A helical minibinder against a YceI-like protein

The surface covered by the binder took in a stretch of strand and loop, a short helical segment and a loop near the target's C terminus, with a mix of greasy and charged side chains. The target was a lipid/polyisoprenoid-binding YceI-like domain-containing protein from Cyclobacteriaceae, and the binder was a 75-residue design that met it with two helices. All the complexes were computer models, and every binding outcome is a prediction drawn from them.

Target sequence: MRIAWFFIGTFLLLSSTPIEELFVIKEKEIRVKGVTSIGRFECAYGSEKLSDTLFTGNIPKSKHLDFVIPVDRFGCGNFLLNRDFRATIKAEEFPTCKVTVRSLTRKRNMFVSDLDVNLAGKQLFLDDVVFRHETNKLIGEVDLSFEMLDLVPPKKLGGLIQVEDKLSLQIIMGM

Starting binder: NNDDDDDGDDDHREEELFEAMMYYRWLRRELRKLEAELEEVEGEGGEERRRLEEEIRKRRRIKPKIERMIRRLLQ

The predicted pose of the binder on its target:
Amino acid sequence: MRIAWFFIGTFLLLSSTPIEELFVIKEKEIRVKGVTSIGRFECAYGSEKLSDTLFTGNIPKSKHLDFVIPVDRFGCGNFLLNRDFRATIKAEEFPTCKVTVRSLTRKRNMFVSDLDVNLAGKQLFLDDVVFRHETNKLIGEVDLSFEMLDLVPPKKLGGLIQVEDKLSLQIIMGM
Amino acid sequence: NNDDDDDGDDDHREEELFEAMMYYRWLRRELRKLEAELEEVEGEGGEERRRLEEEIRKRRRIKPKIERMIRRLLQ
């Protein structure tokens, strides 16, 4: 029984622990953007005073960050647009949408992420989504379409109002 | 006394008028925004300037069509 055994263990412990990047998410914002024949629309949901943890790397399922959003919490700027948005994405049948961050890998001043999106009853698996890292924010933008969601772009006023198939989903995580 | 059918037609017309008025207000707001953005882009021949001018032209084409619909629904 020799005292020399104490020195070996201490050295190895100091060198072996990488620090994972993590972010404390204090705010989240989801925006659905589209274009019509008379203007652009933007339907937004925001939540503040959060304390969620976002880990980098391949994230184990128990640590995935989920955004579960009641569809009636999206605001589109007026009553008519809110009503039309809810009808278009079938809010009575599918009253919530969900965004899950499955992975987040740093690449210089940005991150690359794999996301799951559930919207209007359609599950989308989106790989290699780029998030910009700006002061205290991670900002990602994803191209979607009505066709990807098995939806038909609405027409109003006898076709004078036409909605383009292309949609944009913007995800903002504030730190 | 055959008011049942007439009441139904008046309700649809009133709802169509409300929707046309709401979309008309939105169109006019969008035009004001685009025209303000165009004034801030003072350079000639830029891609942003051409994009804004095309978007304005599209809305200006639709505006009188909505106005005619509103006039018909008001009579």

Each mutant was built on the baseline, meaning the best design up to that point, and compared with it.

The first mutant combined V to A at position 41 with M to F at position 69. V41, on the first helix, had no stable target contact, while M69, on the second, lay against the target's L157. With both in place, the target was predicted to be engaged better, and this became the baseline. A41 stayed clear, whereas F69 reached both L157 and L160. The ring probably covered these leucines more fully, though neither mutation was tested alone.

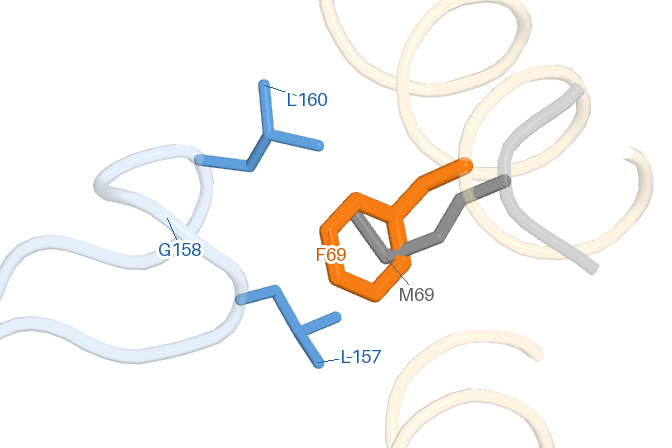
M to F at position 69 beside target L157, G158 and L160, with the old side chain gray, the new one orange and target residues blue. Dashes in these pictures mark polar contacts in a single prediction; only those that persist from model to model count as bonds in the text.

Next came Y to T at position 23 with E to G at position 42, both in the first helix. Y23 touched the target's I38, L80, K156, L157 and I161 and hydrogen-bonded to D84; E42 had no lasting partner. The pair greatly weakened predicted binding. T23 retained only L157 and I161, and G42 made no contact. Losing the tyrosine's reach was the likely cost, although glycine may also have loosened the helix.

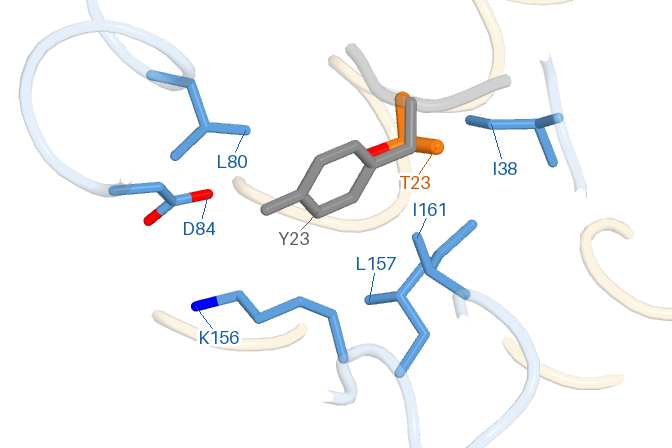
Y to T at position 23, with target I38, L80, D84, K156, L157 and I161.

E to M at position 30 was paired with F to L at position 69. E30, on the first helix, rested on the target's G39 and formed a salt bridge with R40, while F69 covered L157 and L160. The modelled binder came out much looser than the baseline. M30 kept only G39, L69 kept only L157, and the binder's E37 also lost its bridge to R40. Either site could have been responsible.

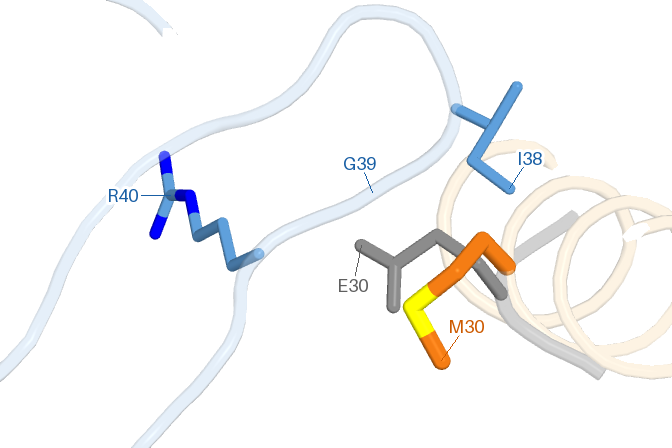
E to M at position 30, with target I38, G39 and R40.

Y to V at position 23 was made alone, replacing the ring that spanned the target's I38, L80 and L157 and bonded to D84. With valine in place, predicted engagement was far worse. V23 touched I38, L157 and I161 but missed L80, K156 and D84, and the binder's salt bridges to R40 disappeared. A short, branched side chain apparently could not fill this space.

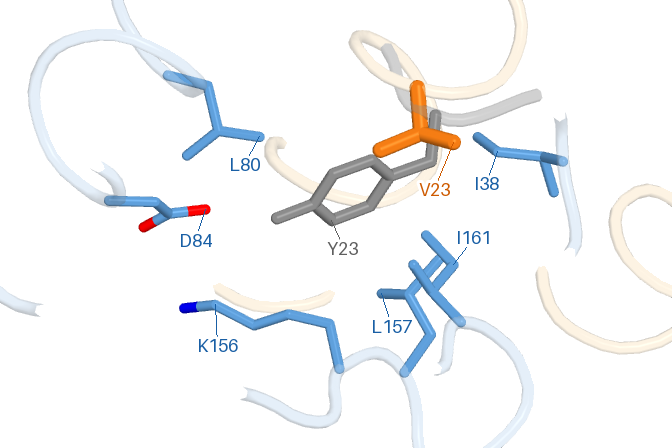
Y to V at position 23, with target I38, L80, D84, K156, L157 and I161.

A to F at position 20 came with E to Q at position 37, both on the first helix. A20 sat against the target's L157, and E37 paired with R40. Together they sharply weakened computed binding. F20 still met L157, but the binder's F69 no longer did; Q37 made no stable contact, and E30 lost its bridge to R40, although the binder's E55 gained one. Crowding, the missing charge or both could have been the cause.

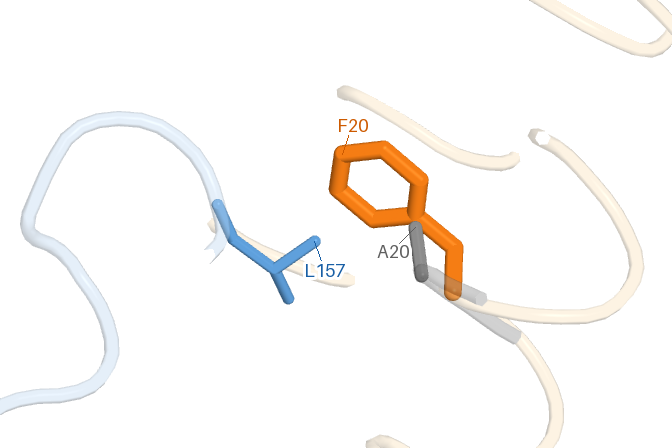
A to F at position 20, with target L157.

Y to L at position 23 exchanged the tyrosine, with its broad packing and bond to the target's D84, for another large hydrophobe. The binder was predicted to be looser than the baseline. L23 held I38, L80, L157 and I161 but lost K156 and D84. The penalty was smaller than with valine, suggesting that greasy bulk did part of the job, with the ring and hydroxyl supplying the rest.

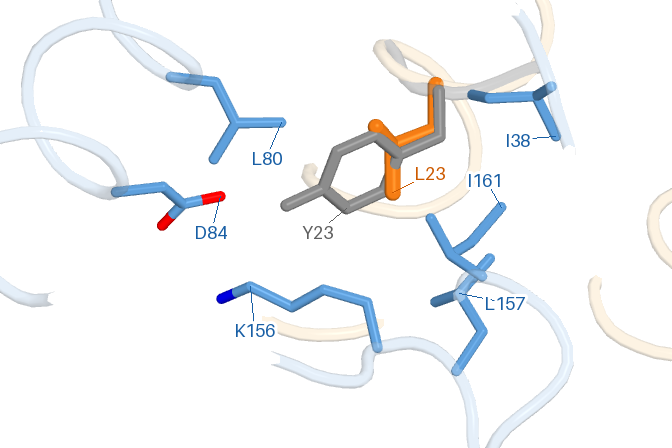
Y to L at position 23, with target I38, L80, D84, K156, L157 and I161.

F to L at position 18 altered a first-helix residue that leaned on the target's F79. With leucine there, modelled engagement was about as good as before, and the baseline stood. L18 had no persistent contact, so that aromatic pairing probably contributed little.

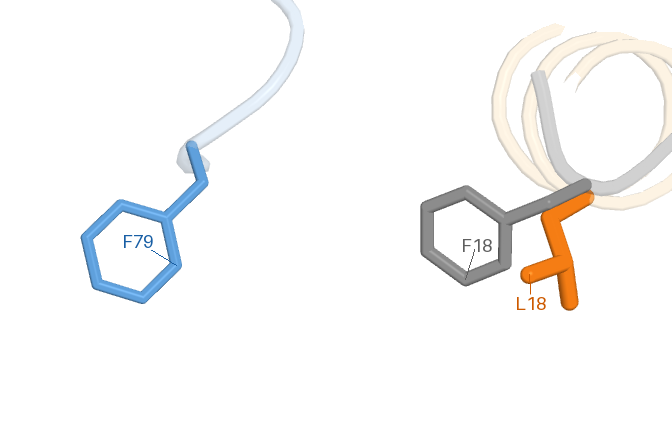
F to L at position 18, with target F79.

E to R at position 30 reversed the charge of the residue lying on the target's G39 and pairing with R40. The mutation weakened predicted binding. R30 brought positive charge close to R40, and the binder also lost the E37 salt bridge and the hydrogen bond from its R59 to the target's T36 backbone. Repulsion in place of attraction was the likely reason.

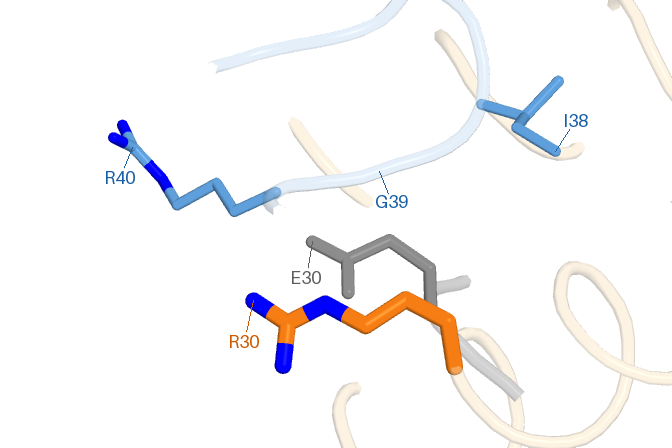
E to R at position 30, with target I38, G39 and R40.

E to I at position 19 was combined with E to M at position 55. E19, on the first helix, touched the target's L80 and bridged to R83; E55, on the second, had no regular partner. The binder was computed to be tighter and became the new baseline. I19 stayed on L80 and M55 settled against R40, while the bridges to R83 from binder positions 15 and 19 both vanished. Nonpolar packing, including against the arginine's hydrocarbon stem, may have outweighed those losses, but the credit could not be divided.

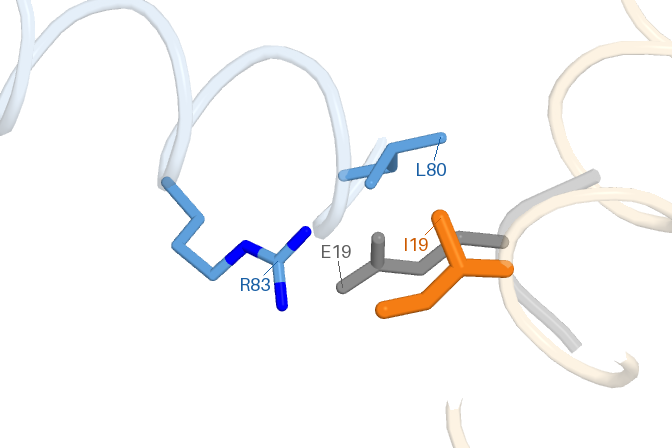
E to I at position 19, with target L80 and R83.

L to N at position 27 changed a first-helix residue resting on the target's I38. With asparagine in place, the target was predicted to be engaged less well. N27 still touched I38 and even hydrogen-bonded to its backbone, but the binder's E30 lost its bond to the R40 backbone. The new bond presumably did not repay the cost of putting a polar amide against a greasy residue.

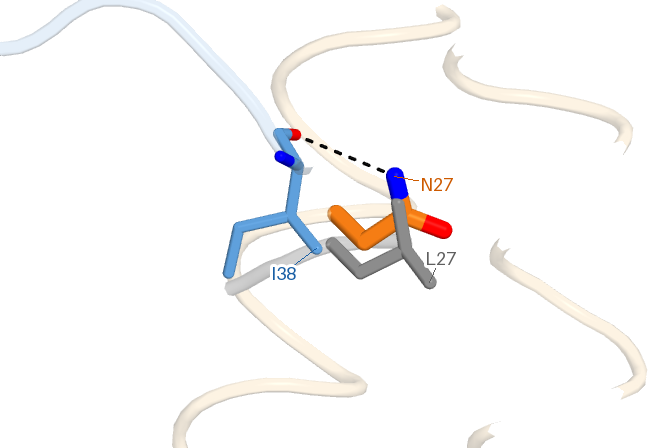
L to N at position 27, with target I38.

E to K at position 30 went in with I to V at position 62. E30 lay on the target's G39 and R40, engaging both the arginine's charge and its backbone; I62, on the second helix, touched S37. The pair severely weakened predicted binding. The model found no reliable placement for the binder, so no new contacts could be read. Charge reversal was a plausible contributor, given the arginine mutant, but the valine's share was unknown.

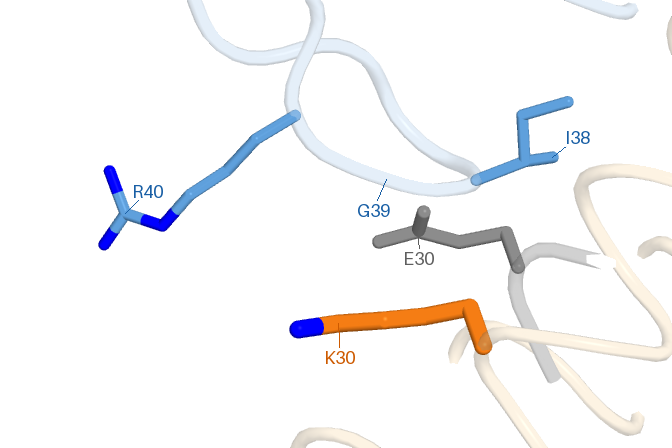
E to K at position 30, with target I38, G39 and R40.

W to F at position 26 shrank a first-helix ring that contacted the target's I38, G39, F41 and L81. The modelled binder was tighter, and it took over as the baseline. F26 kept I38, G39 and L81 and gave up F41. The smaller ring may have seated more comfortably, though the contacts alone did not explain the gain.

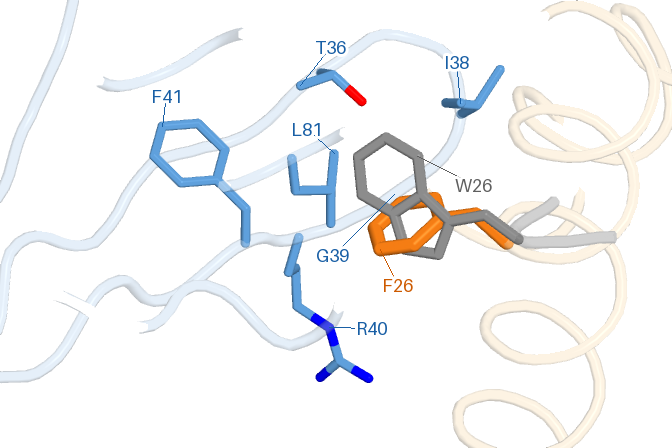
W to F at position 26, with target T36, I38, G39, R40, F41 and L81.

M to R at position 55 replaced the methionine lying along the target's R40. With arginine in place, predicted engagement was far poorer. R55 still touched R40, but now with a like charge, and the binder's E30 lost its salt bridge while both E30 and L34 stopped packing there. Repulsion probably unsettled the whole cluster.

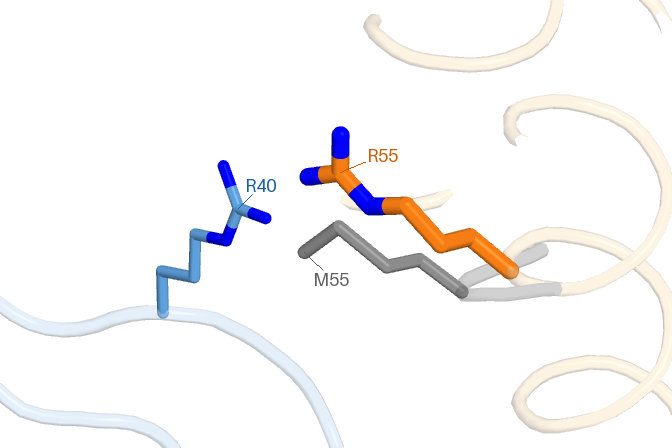
M to R at position 55, with target R40.

I to V at position 19 accompanied I to M at position 66. I19 sat on the target's L80, and I66, on the second helix, only grazed I38, L157 and L160. The pair left computed binding essentially unchanged and was not kept. V19 and M66 had the same partners as before, suggesting some latitude in hydrophobic shape.

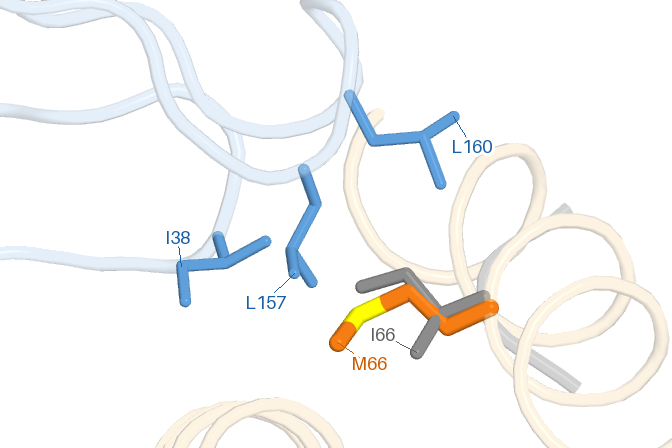
I to M at position 66, with target I38, L157 and L160.

F to Y at position 69 added a hydroxyl to the ring covering the target's L157 and L160. The binder was predicted to be on par with the baseline, which was retained. Y69 met the same leucines, and its hydroxyl apparently added nothing.

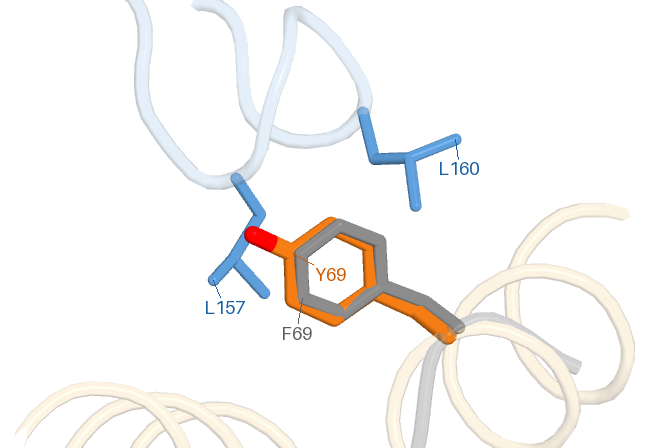
F to Y at position 69, with target L157 and L160.

The best design therefore carried I19, F26, A41, M55 and F69. It was predicted to bind far better than the starting design, with a confidently modelled interface.

Final binder: NNDDDDDGDDDHREEELFIAMMYYRFLRRELRKLEAELEEAEGEGGEERRRLEEMIRKRRRIKPKIERFIRRLLQ

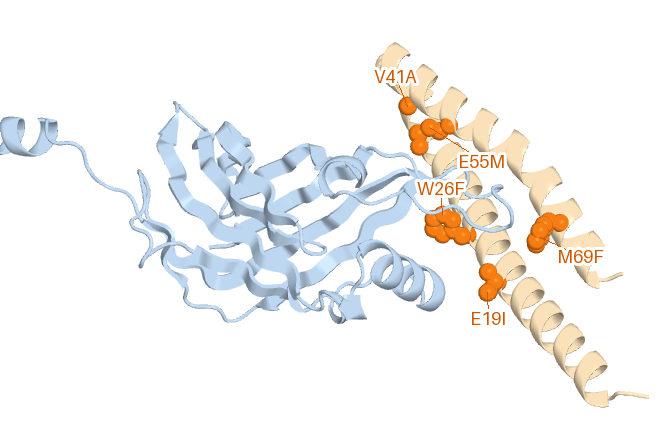
The final complex, with the target pale blue, the binder pale orange and side chains differing from the start as orange spheres.

Taken together, the predictions favored a hydrophobic face centered on binder Y23, which reached the target's I38, L80 and L157 while bonding to D84. Around it, they favored phenylalanine over tryptophan at binder position 26, leucine over asparagine at 27, isoleucine or valine at 19, and phenylalanine or tyrosine at 69 over the target's L157 and L160. The target's R40 was best met by glutamate at binder position 30 and methionine at 55. Keeping A20 small and E37 acidic looked prudent, although those were only changed together, while F18 and the bridges to the target's R83 seemed dispensable. What the models disfavored most clearly was a smaller side chain at position 23 or added positive charge beside the target's R40.